The starting design is an 80-residue minibinder that lays one of its strands along a strand of its target, a dihydrofolate synthase/folylpolyglutamate synthase from an uncultured Solirubrobacteraceae bacterium. All structures and binding effects described here are inferred by computation, not observed in experiments.

Target sequence: MGERPLTILDGAHNPAGFVALAASLREVLDGRRLVAVLSVLDDKDAAAMLSELLPLCAGGIATSTANPRTLPPATLRSLAAQIAPEVIFRVEPDPRRALARARELTGPDGVVLATGSLYLLADLMRPAGARPGSAL

Starting design: MEEVVELIKRLYASGDLVIKLRLSPDEVIIVRIPAEDEDFSRTVHEDEDGLEVWVSDPDGQFPLIPALRDGRREIIRPRS

Predicted complex (target, then binder):
Amino acid sequence: MGERPLTILDGAHNPAGFVALAASLREVLDGRRLVAVLSVLDDKDAAAMLSELLPLCAGGIATSTANPRTLPPATLRSLAAQIAPEVIFRVEPDPRRALARARELTGPDGVVLATGSLYLLADLMRPAGARPGSAL
Amino acid sequence: MEEVVELIKRLYASGDLVIKLRLSPDEVIIVRIPAEDEDFSRTVHEDEDGLEVWVSDPDGQFPLIPALRDGRREIIRPRS
């Protein structure tokens, strides 16, 4: 129950990381549907990153993080549409809502991948109700 | 789920950290934290209370996996 859909949080955050991520996903997916949850900082090469990942995706959700340098989700979605117009991206600025929605979209036999920034992983793994950056 | 964790460990480079984590009673996830580079470092501390992973980059330091004390969140360790 709690282990479906297969949900992976991956800390890849640059083009080289996305090359390795895409290679690994080709083996892990085993034909399953993939819905991605993405957030990227504004100093990263988001186009190069998306070009590696989007060919594997059935859909995606652009989200944001607590880091103020996060690329706006609408901007990330627009870039995704330019690169892979066949992959439908949605915007959900709340990372926990984005993760939950992606889990619904991919279905119990699919895969959800949250990636693009370590700040996204931190936001998703922070206990419910805790403030961003409270331990700093 | 365990086979997926082992596959991910074999497919990623040496130095990656791969864990299985219970986020809530109904959510189990796999987390991959990449190996360090020049602009990113991590600190891993593990004890009886749990696993703690901190990240350092030019913007600062932040907890990625804080220590768990109350059992609401737990790291699921594979049986050897």

The binder's third strand forms backbone hydrogen bonds from Ile30 and Arg32 to the target's Thr7, Leu9 and Gly11. Its sixth strand sets Phe62 and Leu64 against a largely nonpolar helical face spanning the target's Leu118 to Met125. Salt bridges link the binder's Lys20, Arg32 and Asp59 to the target's Glu3, Asp10 and Arg69, respectively. This design is the initial running best, and each candidate is built on the running best of the moment.

With glutamine in place of Met1, glutamate in place of Leu7 and asparagine in place of Asp59, the interface is predicted to become weaker. Met1 rests on the target's Glu3 and Leu6, and first-strand Leu7 on the target's Val28, whereas their polar replacements only graze the surface. Neutral Asn59 loses the loop's salt bridge to the target's Arg69 and hydrogen bond to Asn67. Any of these losses could contribute, and the swaps are dropped.

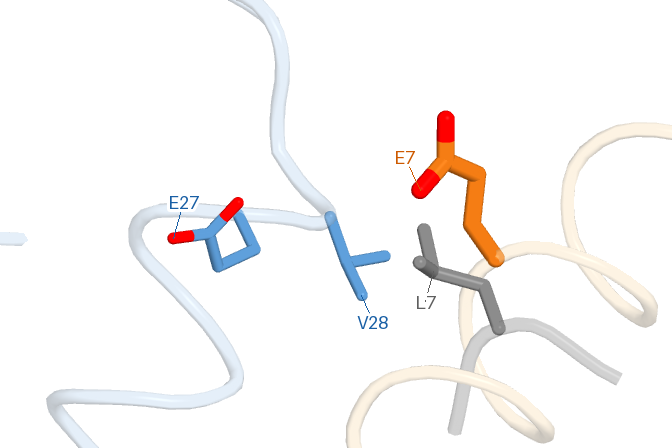
Glutamate (orange) in place of Leu7 (gray), beside the target's Glu27 and Val28 (blue). These views use one predicted model apiece and draw its polar contacts as dashes; only those that persist from model to model count as bonds in the text.

Benchmarked against the running best, the candidate with lysine in place of Ile30, aspartate in place of Val55 and glutamate in place of Pro63 ranks far lower for predicted binding. No reliable bound arrangement emerges, so the new contacts are unknown. Ile30 lies in the paired strand and Val55 covers the target's Leu118, so charge may be poorly accommodated at either site.

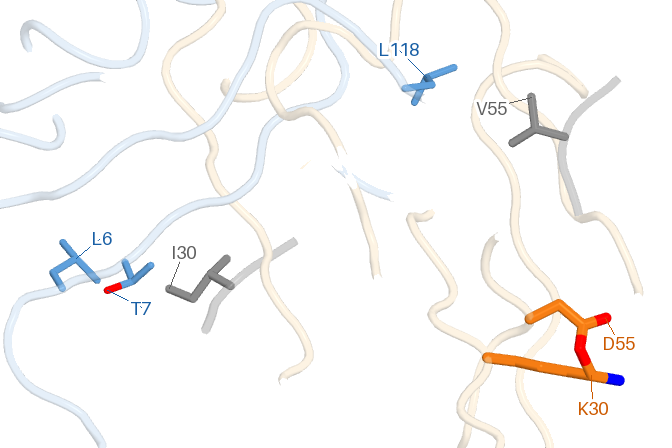
Lysine in place of Ile30 and aspartate in place of Val55, laid onto the earlier design's pose, with the target's Leu6, Thr7 and Leu118.

Isoleucine in place of Leu21, proline in place of Phe62 and methionine in place of Leu64 likely make a looser binder. Pro62 gives up the ring's contacts with the target's Leu118, Tyr119 and Ala122. Met64 moves toward Leu118 and Tyr119, leaving leucine's site on Leu121, Ala122 and Met125, while Ile21 retains only a slight hold on Met125. Poorer coverage of the helix is a plausible cause.

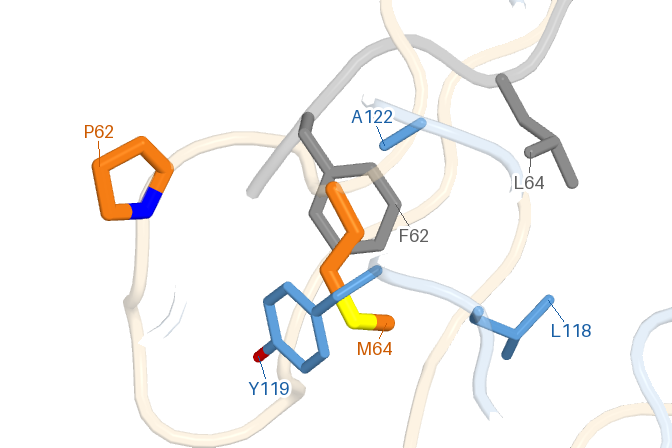
Methionine in place of Leu64 and proline in place of Phe62, with the old binder laid onto the new pose, by the target's Leu118, Tyr119 and Ala122.

With alanine in place of Asp37 and asparagine in place of Asp59, the target is predicted to be engaged worse than by the running best. Loop position 37 is marginal to the interface with either side chain. Asn59 again forfeits the bonds to the target's Asn67 and Arg69, and the binder's Asp57 stops resting on Tyr119. The repetition suggests that the negative charge matters, although this swap is never tested alone.

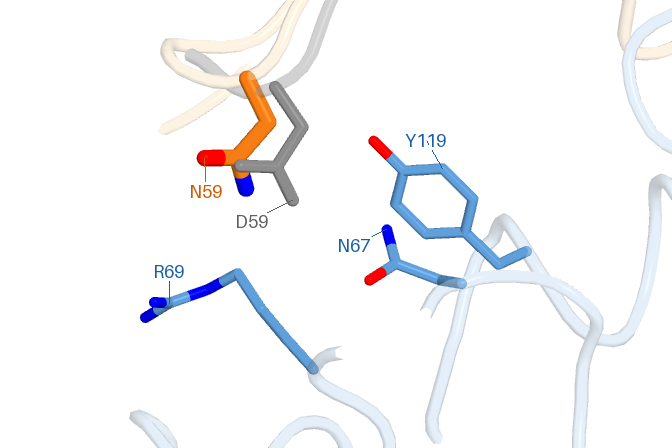
Asparagine in place of Asp59, with the target's Asn67, Arg69 and Tyr119.

For leucine in place of Ile29, tyrosine in place of Phe40 and arginine in place of Pro66, the computed verdict is better binding. Third-strand Leu29 preserves the contacts with the target's Thr7 and Leu9, and position 66 stays peripheral. In its loop, Tyr40 keeps the ring against the target's Leu118 and also reaches His13. That wider contact may explain the gain, though credit cannot be assigned to one swap. All three are carried forward in the new running best.

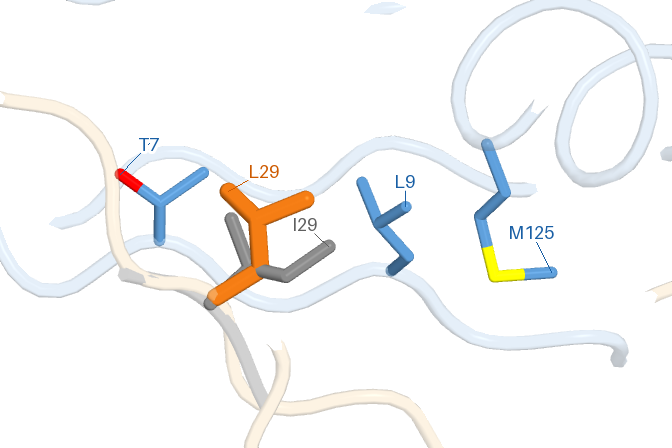
Leucine in place of Ile29, with the target's Thr7, Leu9 and Met125.

Given tryptophan in place of Leu11, glutamate in place of Arg22 and serine in place of Asp37, predicted binding deteriorates. Leu11 has no persistent contact in the running best, whereas Trp11 meets the target's Ile8 and hydrogen-bonds to Ser24. Ser37 loses the hydrogen bond that aspartate now makes to the target's Asn14, and position 22 stays unengaged. Added contact from a large ring evidently does not guarantee a better candidate.

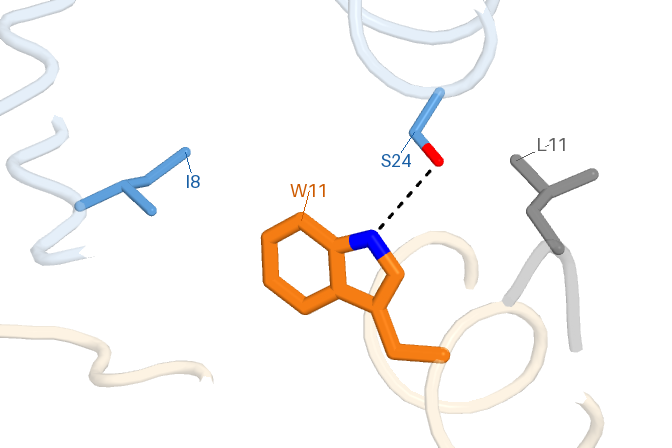
Tryptophan in place of Leu11, with the old binder laid onto the new pose, near the target's Ile8 and Ser24.

With arginine in place of Leu7 and tyrosine in place of Pro34, the modelled interface becomes much weaker. Position 7 is free of the target in both designs. Pro34, just past the paired strand, sits on the target's Gly11, but the bulkier tyrosine lies against Ala20 instead. The binder repositions, and its Phe62 and Leu64 lose the target's Leu118 and Leu121, respectively, suggesting that a change here can disturb distant packing.

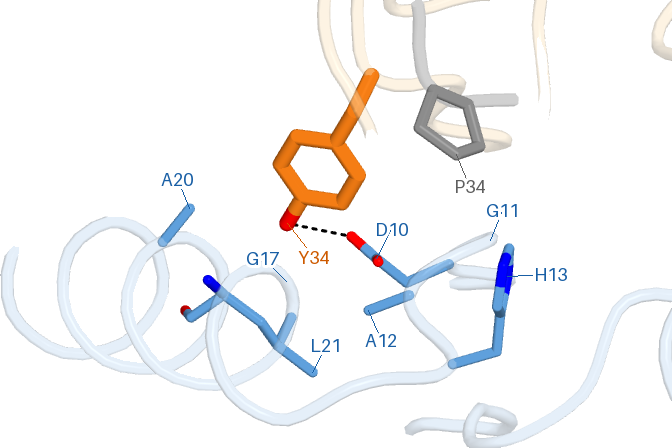
Tyrosine in place of Pro34, with target residues including Gly11, His13 and Ala20.

Against the running best, aspartate in place of Glu27 and glutamate in place of Ile30 rank lower for predicted binding. The binder settles differently, with Asp27 exchanging a salt bridge to the target's Arg96 for bridges to Arg4 and Arg103. Glu30 keeps the backbone bonds but lies against the target's nonpolar Ile8, where shielding a carboxylate from water may be costly.

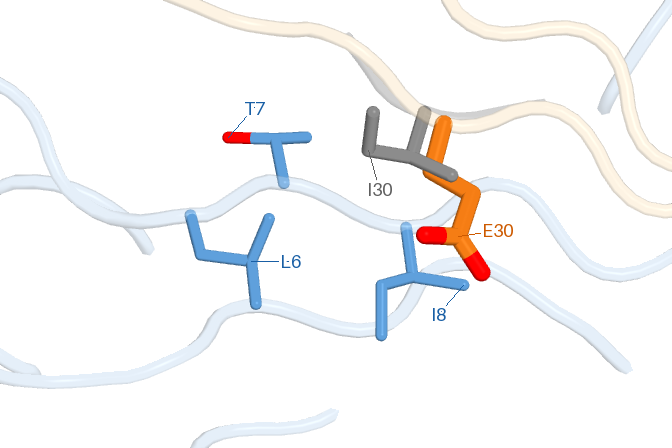
Glutamate in place of Ile30, alongside the target's Leu6, Thr7 and Ile8.

Asparagine in place of Val28, methionine in place of Val31 and tryptophan in place of Phe62 likely leave binding neither tighter nor looser. Trp62 covers the same helical residues as phenylalanine and adds a hydrogen bond to the target's Tyr119, while Met31 extends to Leu121. Asn28 loses valine's contact with the target's Glu3, and the binder moves. Gains and losses may cancel, and the running best is retained.

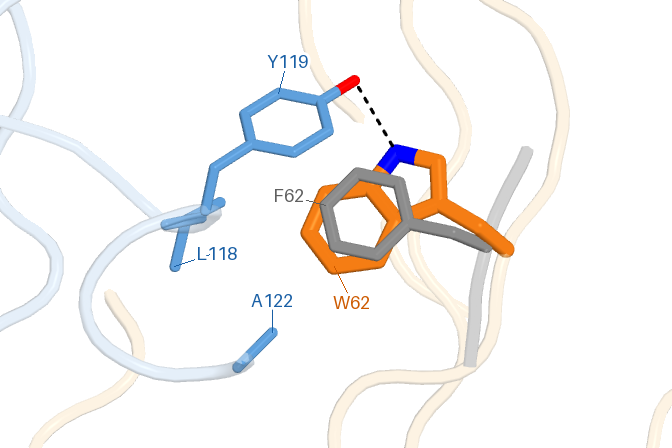
Tryptophan in place of Phe62, with the target's Leu118, Tyr119 and Ala122.

With glutamine in place of Tyr12 and proline in place of Leu64, the target is expected to be engaged far worse. Position 12 has no lasting contact before or after. Pro64 abandons the target's Leu121, Ala122 and Met125, which makes it the likelier cause. Proline lacks both leucine's reach and the backbone amide hydrogen that strands use to pair.

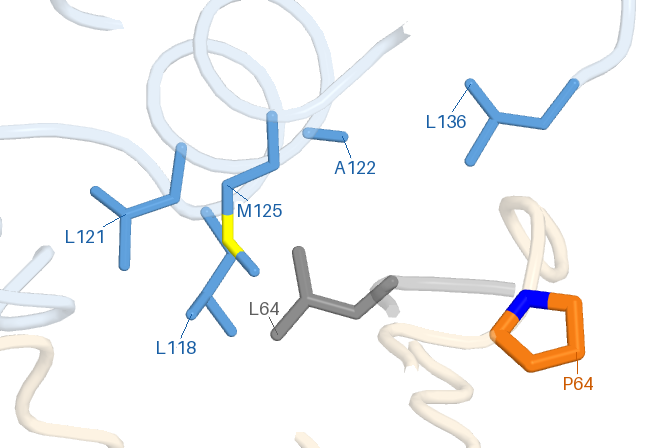
Proline in place of Leu64, with target residues including Leu121, Ala122 and Met125.

For isoleucine in place of Leu11 and lysine in place of Leu64, the prediction is much worse binding. Position 11 remains off the target, while Lys64 loses all of leucine's helix contacts and the binder is displaced. A charged amine seems a poor match for this nonpolar patch.

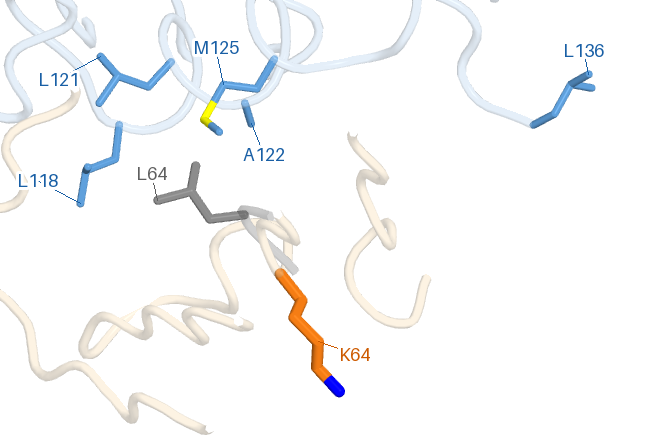
Lysine in place of Leu64, with target residues including Leu121, Ala122 and Met125.

With glutamine in place of Leu7 and leucine in place of Phe62, computed binding declines. Position 7 stays unengaged. Leu62 still meets the target's Leu118 and Tyr119 but misses Ala122. The binder also slides, breaking the backbone bond between its Ile30 and the target's Thr7. Nonpolar character alone may not substitute for a broad ring at position 62.

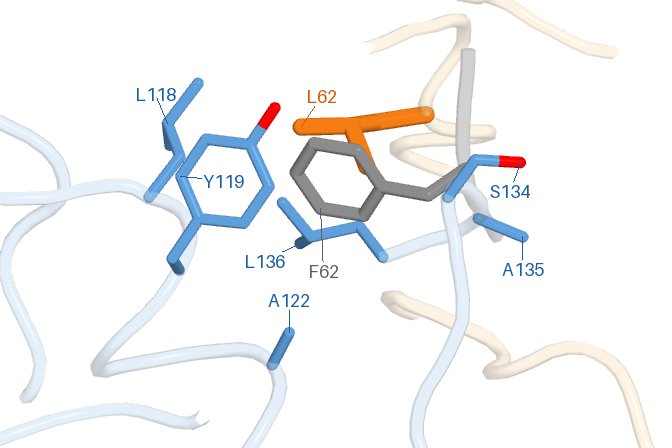
Leucine in place of Phe62, with target residues including Leu118, Tyr119 and Ala122.

Under valine in place of Ile30, valine in place of Pro34 and isoleucine in place of Glu74, the interface is predicted to become far weaker. The complex cannot be modelled with confidence. Glu74 has no regular target partner, whereas Ile30 and Pro34 lie along the target's Thr7 to Gly11. Valine normally suits a strand, so losing the rigid proline may matter more, but the swaps cannot be separated.

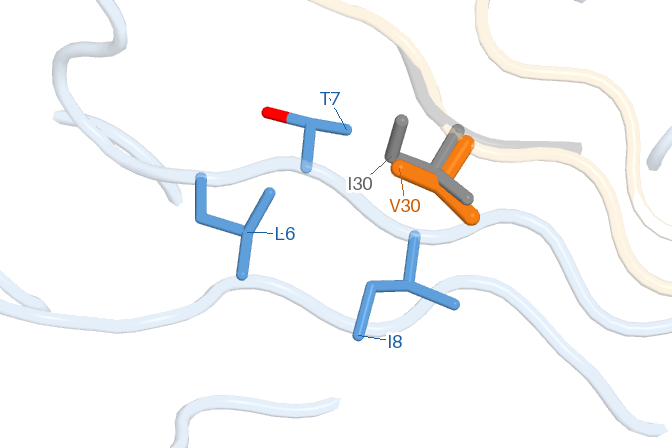
Valine in place of Ile30, with the target's Leu6, Thr7 and Ile8.

The candidate with tyrosine in place of Lys20 and alanine in place of Asp26 ranks well below the running best for predicted binding. Tyr20 loses the second strand's salt bridge to the target's Glu3. Position 26, formerly at the fringe, now bonds through its backbone to the target's Thr7, and the binder's Val28 pairs with Thr7 and Leu9 as Ile30 loses Thr7. The strand appears to have slipped into a less favorable register.

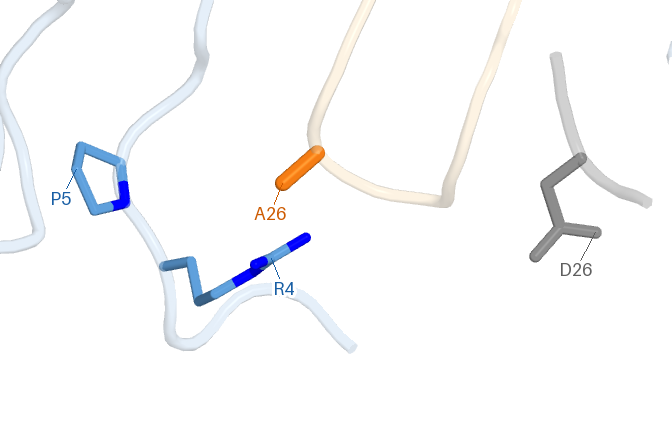
Alanine in place of Asp26, with the old binder laid onto the new pose, near the target's Arg4 and Pro5.

Lysine in place of Leu23 and proline in place of Ile75 likely make a tighter binder. The old side chains, in the second strand and a loop, only brush the target, and neither new one holds a contact. The binder's Arg22 gains a salt bridge to the target's Glu3, while Leu29 loses touch with Leu9. The benefit may be indirect, since the swapped residues' contacts do not explain it. Both swaps join the running best.

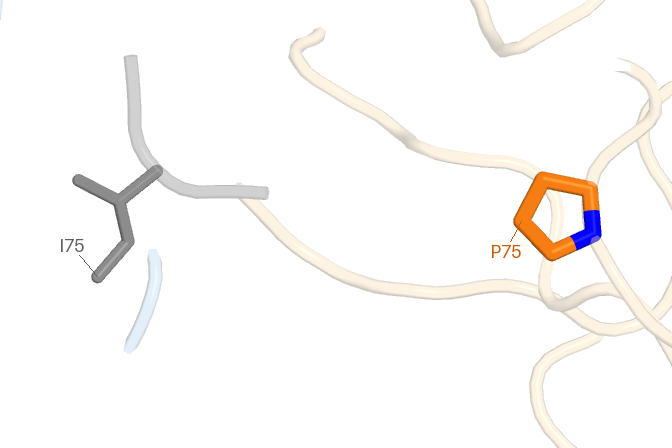
Proline in place of Ile75, with the old binder laid onto the new pose and no target residue near enough to draw.

With glutamate in place of Lys20, alanine in place of Leu21 and aspartate in place of Glu27, predicted engagement is far worse. The binder's salt bridges from positions 20 and 22 to the target's Glu3 vanish, and the small Ala21 no longer reaches Met125. In the altered placement, Asp27 again pairs with the target's Arg4 and Arg103, apparently without making up for those losses.

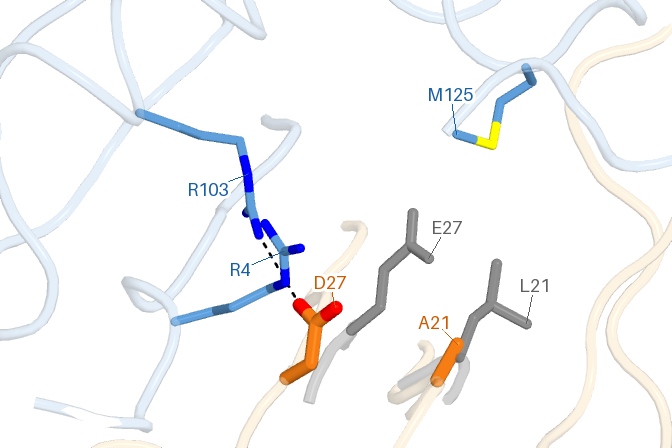
Aspartate in place of Glu27 and alanine in place of Leu21, with the target's Arg4, Arg103 and Met125.

For alanine in place of Pro34, proline in place of Asp37 and histidine in place of Pro63, the computed verdict is far worse binding. No dependable complex is obtained. Of the old residues, only Pro34 sits firmly on the target, at Gly11. Removing and adding prolines changes backbone preferences, which could reshape the loop beyond the paired strand.

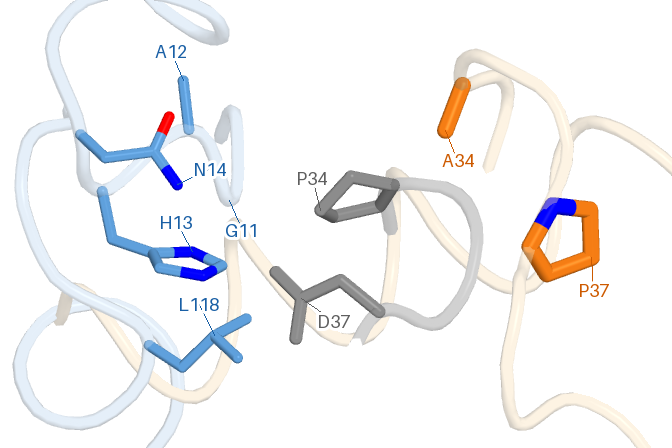
Alanine in place of Pro34 and proline in place of Asp37, laid onto the earlier design's pose, with the target's Gly11 to Asn14 and Leu118.

Given lysine in place of Glu2 and lysine in place of Val5, predicted binding deteriorates sharply. Glu2 only skims the target's Pro127, and neither Val5 nor the new lysines hold a contact, yet the binder changes position. Direct contacts do not account for the result, and an effect on the binder's own fold or charge is possible.

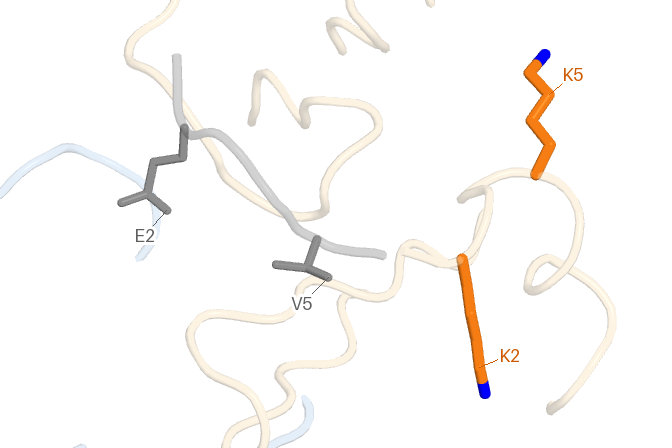
Lysines in place of Glu2 and Val5, with the old binder laid onto the new pose and no target residue near enough to draw.

With tyrosine in place of Arg42 and lysine in place of Pro58, the interface is expected to become much weaker. Neither original residue engages the target, and Tyr42 only grazes its Leu118. Lys58 forms a salt bridge with the target's Asp43 but also brings positive charge close to Arg69. That repulsion, or the loss of a loop-stiffening proline, may underlie the changed placement, in which the binder's Arg22 loses the target's Glu3.

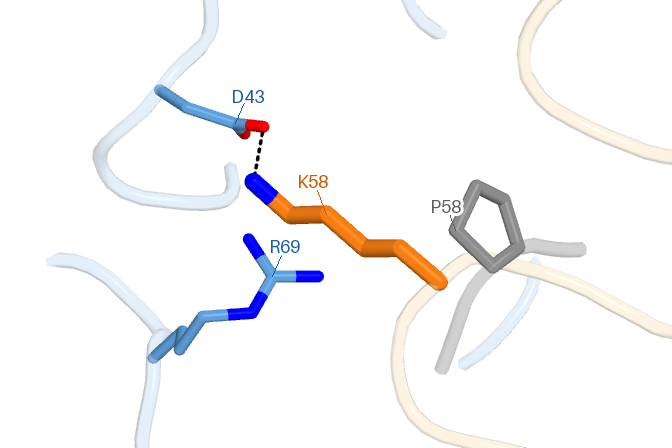
Lysine in place of Pro58, with the target's Asp43 and Arg69.

The best design overall carries lysine in place of Leu23, leucine in place of Ile29, tyrosine in place of Phe40, arginine in place of Pro66 and proline in place of Ile75. Its interface is modelled with confidence, and its predicted binding is far better than that of the starting design.

Final design: MEEVVELIKRLYASGDLVIKLRKSPDEVLIVRIPAEDEDYSRTVHEDEDGLEVWVSDPDGQFPLIRALRDGRREPIRPRS

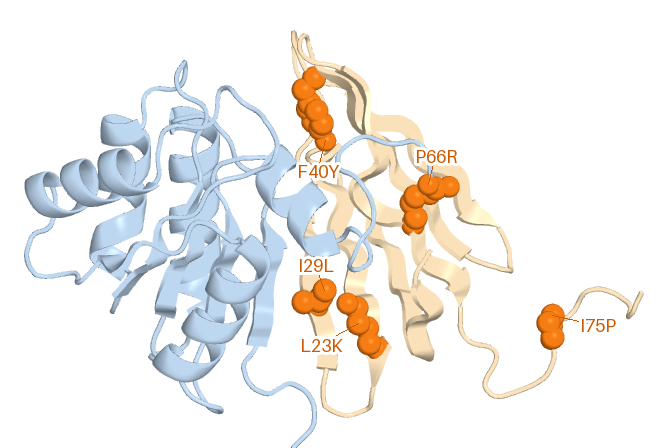
The whole final complex, with the target pale blue, the binder pale orange and the side chains that differ from the start as orange spheres.

The predictions favor a binder that pairs in register with the target's Thr7 to Gly11, using nonpolar side chains at positions 28 to 31, Arg32 opposite the target's Asp10, and a compact proline at 34. On the target's helix, they favor an aromatic ring at binder position 62, leucine at 64 and 21, and Tyr40 spanning the target's Leu118 and His13. Around these, they favor Lys20 and Arg22 facing the target's Glu3, Asp57 against its Tyr119, and Asp59 facing its Asn67 and Arg69.

Because swaps always come in groups, these preferences remain inferences. The predictions argue against charge at binder positions 30 and 64, proline at 62 or 64, replacing Pro34, removing the charges at 20 and 59, and placing lysine near the target's Arg69. New salt bridges or ring contacts appear to be worth little when they come at the expense of the existing strand pairing and helix packing.